Side-chain replacements in an antibody Fv against a Bacillus DUF2187 protein

The target is a DUF2187 domain-containing protein from Bacillus: MDFNTIANKINAGDYVTFLYRNDPSLQLTGYIVSVLEHTSIVDISEMDSFFQLGIDERQVVRHEKYKKVPSKSCEKVAQ

The starting Fv has a heavy chain (HC) and a light chain (LC), each numbered sequentially: VH: QVQLQQSGPRLVRPSQTLSLTCAISGDSISKDPSESSWIRQSPSRGLEWLGRTNNGNFQVNDYAVSVKSRITVNPDTSRNQFTLQLNSVTPEDTALYYCARVSFVKSGGSSEKEYYWGQGTLVTVSS VL: QSALTQPASVSGSPGQSITISCTGTSSDVERYLSFNWYQQHPDKAPKVLLYEASKRPSGVSSRFSGSKSGNTASLTISGLQAEDQADYHCSSVVDSFTIVFGGGTKLTVL

Co-folded model of the target and the binder:
């Protein structure tokens, strides 16, 4: 995969979702802290129950393993 | 004790929207991480995963390719429920529809999971 | 065509062990992540027997065990009992954030 192509499509601050390396059935969501040559560093500490997950807030994820969240959803308002 | 209770129509006409609701008791739909999903079953196609929503600060949805253009799964936090909307139905959408939910709990170096299913709703799509 | 292939039927006698396979149809073995197994009795919702190929949820008998090799997951039922007669399904998480199911296996206990 061409590093320049990936870097041009993704920026720090973008929100992404990916599967947890140690348990691929667990989907994590967070924002990109840095874009590196083959990976990005993603901060997941904004997940509601982050502290209950017991995993590191910074996750290193290969570019082919995450996708942008199309837009950050507003939390549903109680009706 | 967590329970999922399904509701919705059992007969839908072709080209209409199929809407089903899954009400959760004993747990919060906003629990994160958790996943709320719809699965259907027919004699000809067996079990098919349709899609899911992962509700928290981010509503992240994933849908099966076969229905991606027609499906929406939405949480409703005020009623502690989630819904399926499947647009433009045809008789091939006739199936037994289940809602399902998984909650994740960290245990040592891996996640531990608890699974819940609704009772099923047989939906017939017919003129 | 199911994305995961299972035998259509398997049979065994009480007390025996049987194994049901679930094989990905793609040759890319890394595509298939986190296999689950489900038991389904007539007119009932499926019940998760195993997740992550081999882990049992609370309340599932240790007679149910599982393994994975490459793109194939296996469910083994030991000490077969009459109440094990049911349909058995597998699923896998795939790289595209989706879940696919096998076609199901009908187990008959003779």
């Amino acid at each position: 995969m061409d590093f320049n192509t990936i870097a041009n499509k993704i920026n720090a601050g973008d929100y992404v979702t990916f599967l947890y390396r140690n348990d691929p059935s667990l989907q994590l969501t967070g924002y990109i802290v840095s874009v590196l040559e083959h990976t990005s560093i993603v901060d997941i500490s904004e997940m509601d129950s982050f502290f209950q997950l017991g995993i590191d807030e910074r996750q290193v994820v290969r570019h082919e393993k995450y996708k942008k969240v199309p837009s950050k959803s507003c939390e549903k308002v109680a009706q | 004790q967590v329970q999922l209770q399904q509701s919705g129509p059992r007969l839908v006409r072709p080209s209409q929207t199929l809407s089903l609701t899954c009400a959760i008791s004993g747990d919060s739909i906003s629990k994160d991480p958790s996943e709320s999903s719809w699965i259907r079953q027919s004699p000809s196609r067996g079990l098919e995963w349709l899609g899911r929503t992962n509700n928290g600060n981010f509503q992240v949805n994933d849908y099966a390719v076969s229905v991606k253009s027609r499906i929406t799964v939405n949480p409703d936090t005020s009623r502690n429920q989630f819904t399926l909307q499947l647009n433009s139905v045809t008789p091939e959408d006739t199936a037994l529809y289940y809602c399902a939910r998984v909650s994740f709990v960290k245990s040592g170096g891996s996640s531990e999971k608890e699974y819940y299913w609704g009772q099923g709703t047989l939906v017939t799509v017919s003129s | 065509q199911s994305a995961l292939t299972q035998p259509a039927s398997v049979s065994g006698s009480p007390g025996q062990s049987i194994t049901i396979s679930c094989t990905g149809t793609s040759s890319d073995v890394e595509r298939y992540l986190s296999f689950n197994w489900y038991q389904q009795h007539p007119d009932k919702a499926p019940k998760v027997l195993l997740y992550e190929a081999s882990k049992r949820p609370s309340g599932v008998s240790s007679r149910f065990s599982g393994s994975k090799s490459g793109n194939t997951a296996s469910l083994t039922i030991s000490g077969l009992q009459a109440e094990d007669q049911a349909d058995y399904h597998c699923s896998s998480v795939v790289d595209s954030f989706t879940i696919v199911f096998g076609g199901g296996t009908k187990l008959t206990v003779l």

Every structure and binding effect described here is a computational prediction rather than a measurement.

The first design makes the replacement HC D32S. HC Asp32 hydrogen-bonds to target Asp48 and Ser49, but lies close to the like charge of Asp48. The variant is predicted to be about as tight as the start, which remains the current lead. The serine only grazes target Phe51, the binder shifts, and HC Arg52 and HC Asn57 lose hydrogen bonds. Relief of the repulsion may offset these losses.

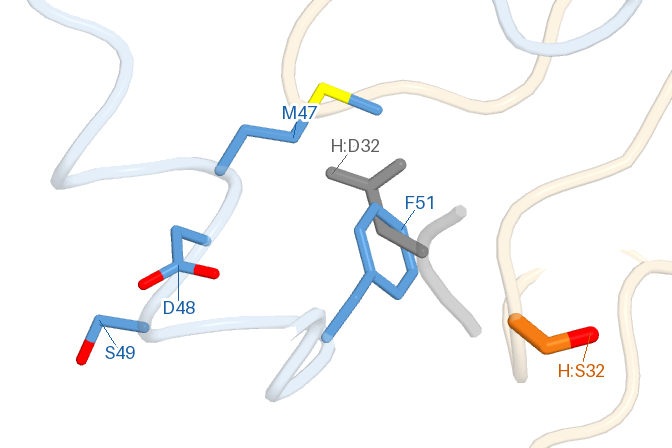
HC D32S, with the old side chain in gray, the new one in orange, and target Met47, Asp48, Ser49 and Phe51 in blue. These views use one predicted model apiece and draw its polar contacts as dashes; the discussion ignores those that don't recur across predictions.

HC N57F replaces a CDR-H2 asparagine that hydrogen-bonds to target Asp48 and the backbone of Glu46. Judged against the current lead, its predicted hold is far looser. The binder cannot be placed reliably, but a rigid aromatic ring may be hard to accommodate beside this acidic loop.

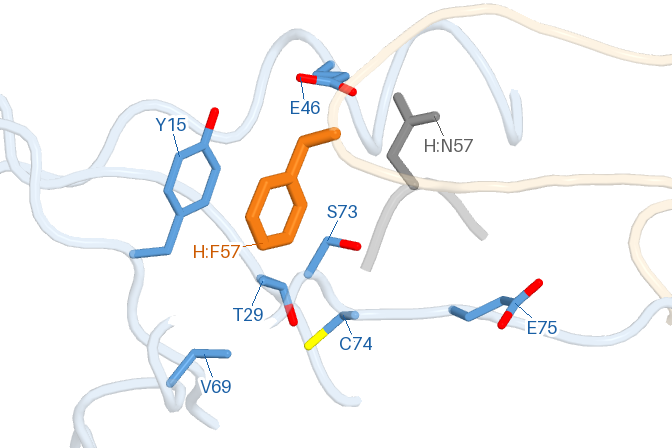
HC N57F with target residues including Tyr15, Thr29 and Glu46.

The next design pairs HC V60D with LC L33G. The valine rests on target Thr17 and the leucine on target Pro24. In the prediction, the variant performs far worse than the current lead, and no dependable binding geometry emerges. Putting a charge at one packing contact and removing the side chain from another could each be costly.

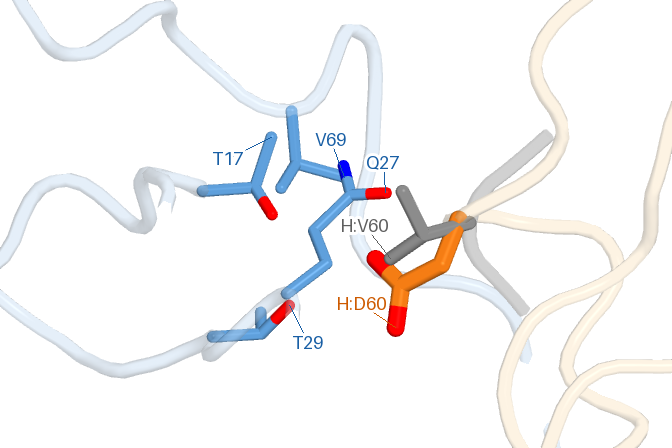
HC V60D, laid onto the earlier design's pose, with target Thr17, Gln27, Thr29 and Val69.

Consider LC S34T, at a CDR-L1 serine that brushes target Ser25. Relative to the current lead, predicted affinity is neither raised nor lowered. Threonine makes only glancing contact with target Pro24 and Ser25, so its extra methyl group probably buries little surface.

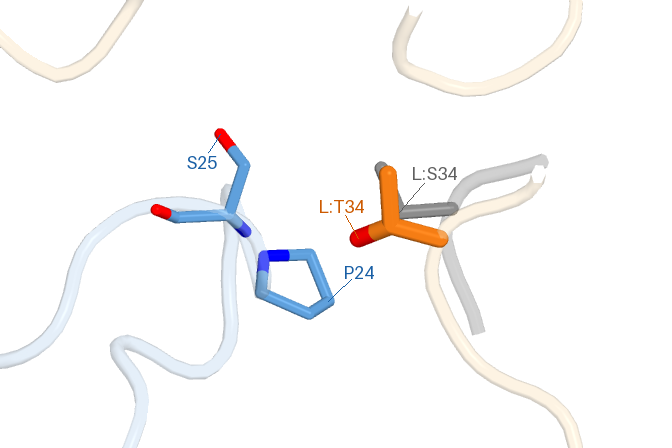
LC S34T with target Pro24 and Ser25.

HC D32M and HC G56R both lie near target Asp48, which the aspartate bonds to and the glycine just reaches. The pair is estimated to diminish binding, and its placement is uncertain. Since serine is tolerated at HC 32, the longer methionine or the exchange of a flexible glycine for arginine is a likelier cause than losing the aspartate.

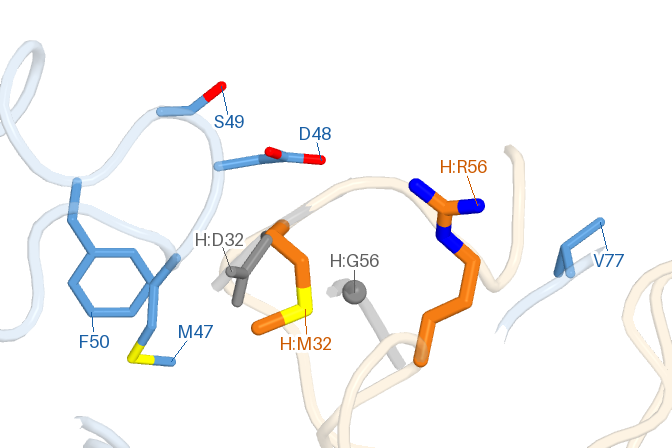
HC D32M and HC G56R with target Met47, Asp48, Ser49, Phe50 and Val77.

HC F58A and HC F104S replace two aromatic rings, the first lying against target Tyr15, Thr29, Glu46 and Lys72, the second against target Leu26. Introduced together, they are a predicted setback for binding. The complex is poorly defined; lost nonpolar packing is a plausible cause, although the share of each ring is unknown.

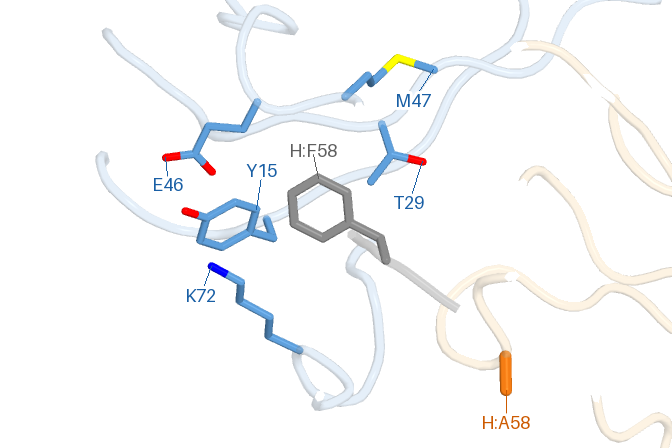
HC F58A, laid onto the earlier design's pose, with target Tyr15, Thr29, Glu46, Met47 and Lys72.

HC P33S replaces a CDR-H1 proline that sits against target Leu26 and Leu53. Its computed binding is probably indistinguishable from that of the current lead. The serine hydrogen-bonds to target Ser49, and this bond, with added packing by HC Asp32 and HC Phe58, may compensate for the leucine contacts.

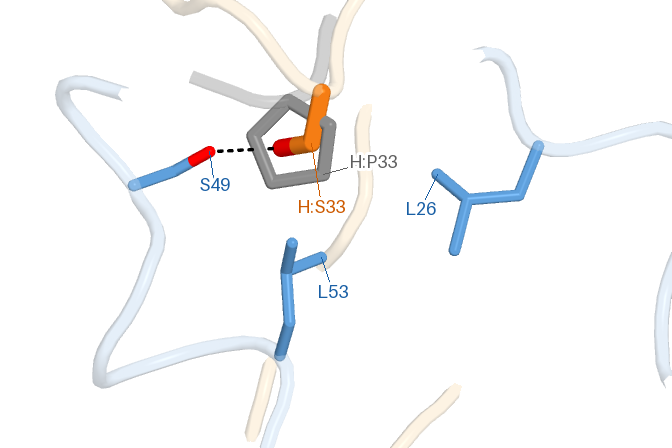
HC P33S with target Leu26, Ser49 and Leu53.

Another design combines HC Q59V and LC F97N. The glutamine skims target Ser73 and Lys76, whereas the CDR-L3 phenylalanine presses against target Thr17, Phe18, Gln27 and Lys67. The modelled hold is looser than the current lead's, with no reliable arrangement of the complex. Loss of the well-packed ring is the likelier explanation, but neither replacement is tested alone.

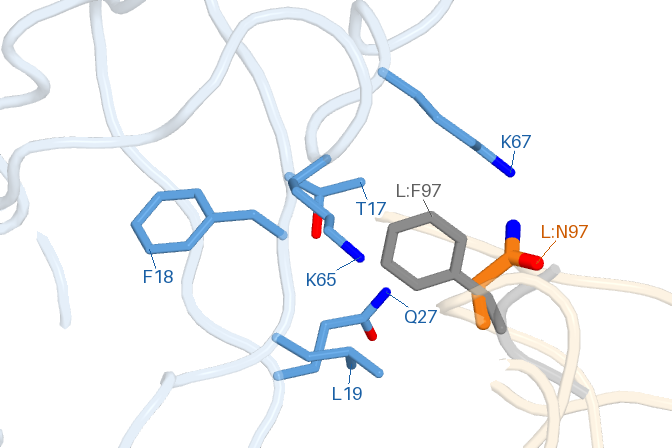
LC F97N with target residues including Thr17, Phe18, Gln27 and Lys67.

HC S111I changes a CDR-H3 serine in faint contact with target Asp23. The variant is predicted to perform better than the current lead and takes its place. Isoleucine reaches target Leu53, while LC Glu52 gains packing against target Asp23. The benefit probably comes from giving the leucine a hydrophobic partner at a previously little-used position.

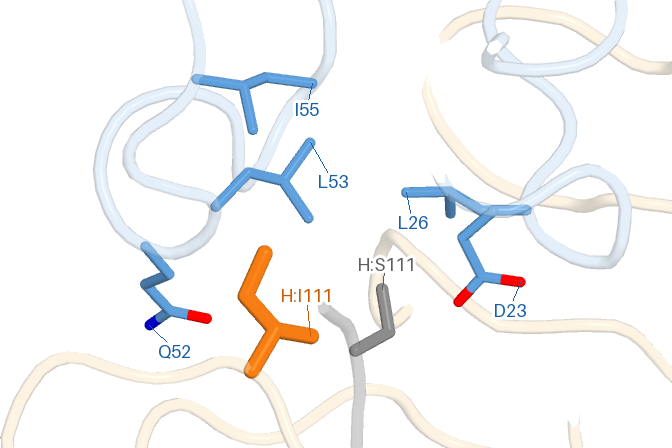
HC S111I with target Asp23, Leu26, Gln52, Leu53 and Ile55.

Consider next HC V60I with LC S34Y. In the current lead, the valine contacts target Thr17 and Val69, and the serine contacts target Pro24. Expected affinity is essentially unchanged, and neither replacement is kept. Isoleucine retains the same partners and tyrosine adds target Ser25, suggesting room for larger side chains but little reward.

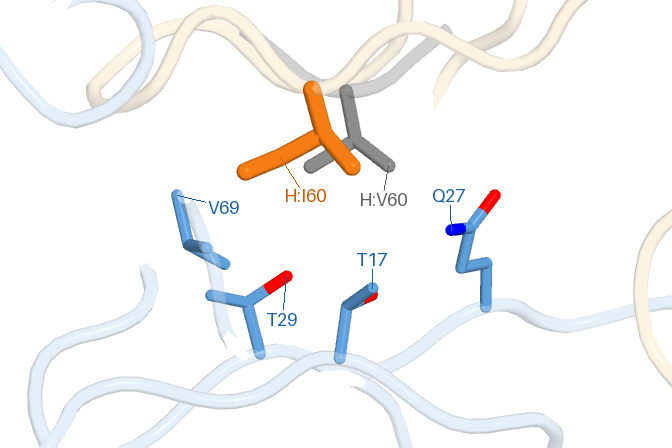
HC V60I with target Thr17, Gln27, Thr29 and Val69.

HC K113H replaces a CDR-H3 lysine that now forms a salt bridge with target Asp23 and a hydrogen bond with Ser25. It is estimated to boost binding greatly, and the design becomes the current lead. Histidine both hydrogen-bonds to and lies against target Asp23; elsewhere, HC Phe58 gains packing with target Glu46 and HC Asn57 loses it with Asp48. A compact polar ring may suit this loop better than a long, flexible cation, although the contacts do not explain the size of the gain.

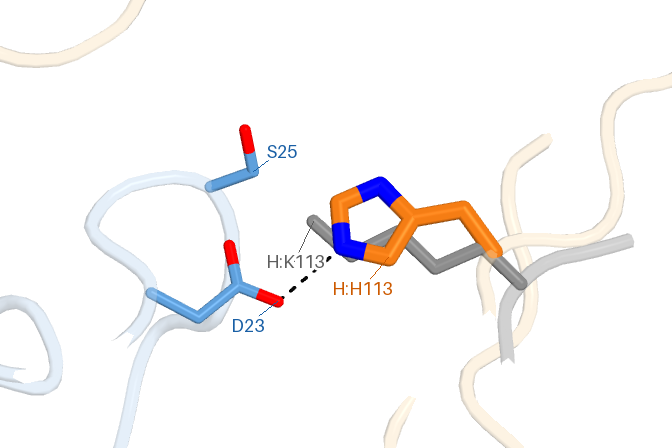
HC K113H with target Asp23 and Ser25.

HC N57M returns to the asparagine bonded to target Glu46 and Asp48. Introduced into the current lead, it is a neutral change for predicted binding and is not retained. Methionine settles against target Thr29 and Glu46, while HC Phe58 exchanges target Glu46 for Cys74 and Glu75. The asparagine's hydrogen bonds thus appear replaceable, and a flexible chain may fit where phenylalanine does not.

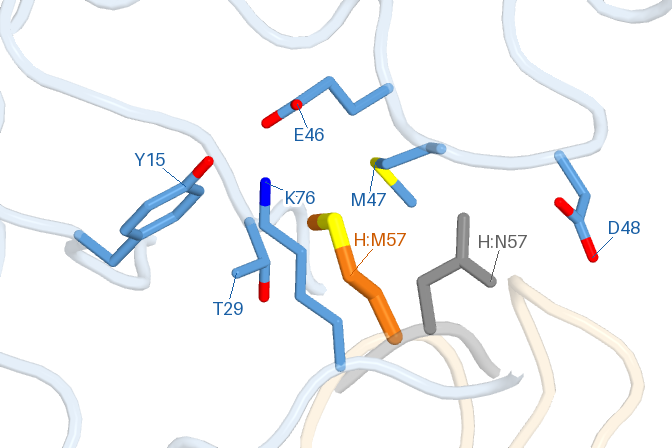
HC N57M with target residues including Thr29, Glu46 and Asp48.

HC R52A and HC F104R alter a CDR-H2 arginine hydrogen-bonded to target Gln27 and the ring covering target Ser25 and Leu26. The design is flagged as probably far looser than the current lead in computed binding. The binder shifts, alanine makes no lasting contact, and the new arginine touches target Leu26 and bonds to the backbone of Ser25. Either the lost bulk at HC 52 or a charge beside the leucine could be responsible.

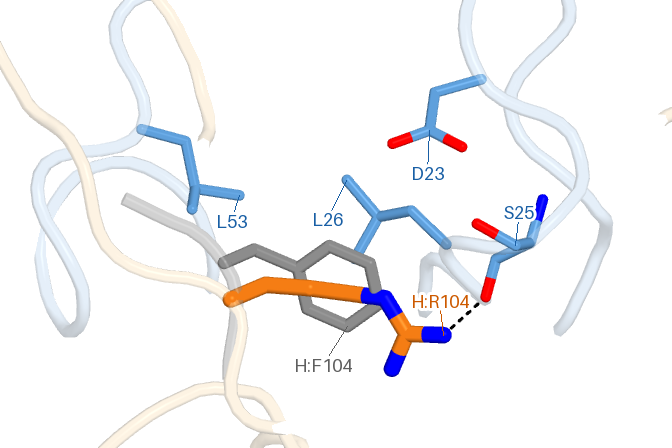
HC F104R with target Asp23, Ser25, Leu26 and Leu53.

LC S96L changes a CDR-L3 serine with no consistent target contact. Judged against the current lead, its predicted hold is neither firmer nor looser, so the lead stands. Leucine meets target Leu19 and Lys65, but HC His113 loses its packing against target Asp23, which may cancel the benefit.

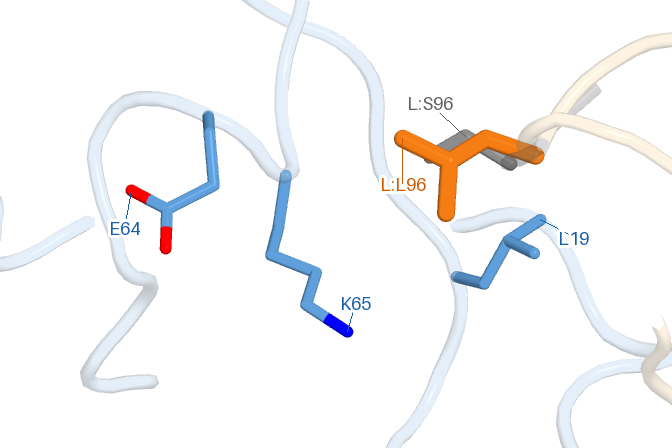
LC S96L with target Leu19, Glu64 and Lys65.

HC S36F, in CDR-H1, is combined with LC S96N; neither serine steadily touches the target. The variant is predicted to perform better than the current lead, and both replacements are carried forward. Neither new residue engages the target, so direct contacts do not explain the gain. HC Lys31 gains a backbone hydrogen bond to target Gln52, HC Pro33 adds target Ser49 and Gln52, and HC Asp32 loses contacts with target Met47 and Asp48. This suggests a rearranged CDR-H1, which cannot be credited to either replacement alone.

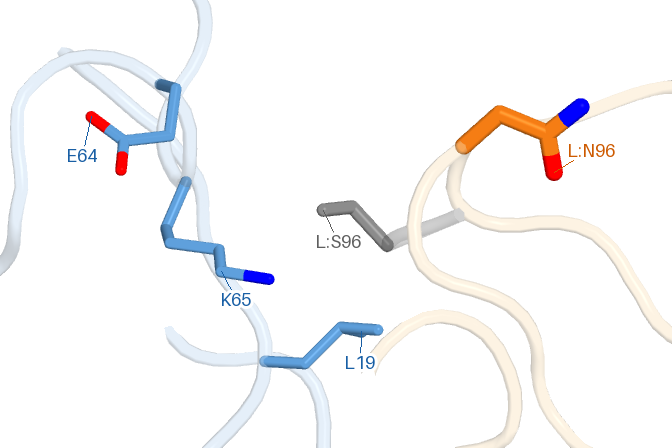
LC S96N with target Leu19, Glu64 and Lys65.

HC R52N changes only the arginine bonded to target Gln27. Relative to the current lead, predicted affinity is sharply lowered, and the binder finds no trustworthy placement. Asparagine may be too short to reach, but that bond also disappears without penalty in HC D32S, so the arginine's bulk or charge probably matters too.

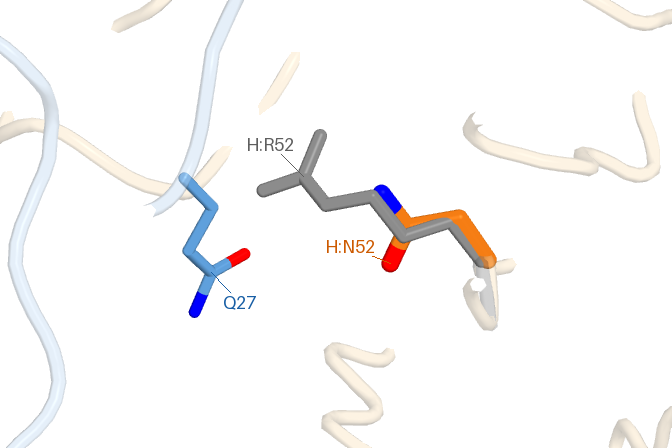
HC R52N, laid onto the earlier design's pose, with target Gln27.

The best design carries HC S36F, HC S111I, HC K113H and LC S96N, and is predicted to bind far better than the start: VH: QVQLQQSGPRLVRPSQTLSLTCAISGDSISKDPSEFSWIRQSPSRGLEWLGRTNNGNFQVNDYAVSVKSRITVNPDTSRNQFTLQLNSVTPEDTALYYCARVSFVKSGGSIEHEYYWGQGTLVTVSS VL: QSALTQPASVSGSPGQSITISCTGTSSDVERYLSFNWYQQHPDKAPKVLLYEASKRPSGVSSRFSGSKSGNTASLTISGLQAEDQADYHCSSVVDNFTIVFGGGTKLTVL

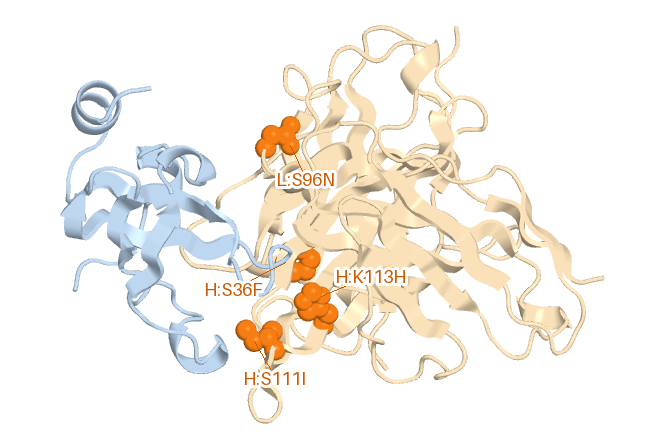
The final complex, with the target in pale blue, the binder in pale orange, and side chains that differ from the start as orange spheres.

For this target, the predictions most clearly favor arginine at HC 52, facing target Gln27, and histidine at HC 113, against target Asp23. They also favor hydrophobic isoleucine at HC 111, although its contact with target Leu53 is not evident in the final complex, and HC Phe36 with LC Asn96, which seem to act indirectly. Paired replacements suggest keeping aromatic rings at HC 58 and LC 97 over the target's strands and at HC 104 over its Leu26, with aliphatic side chains at HC 60 and LC 33 against target Thr17 and Pro24. The predictions disfavor shortening HC Arg52, placing phenylalanine at HC 57, where asparagine or methionine serves, and exchanging the nonpolar contacts for very small, polar or charged residues. Added contact alone, as with leucine at LC 96, does not assure tighter predicted binding.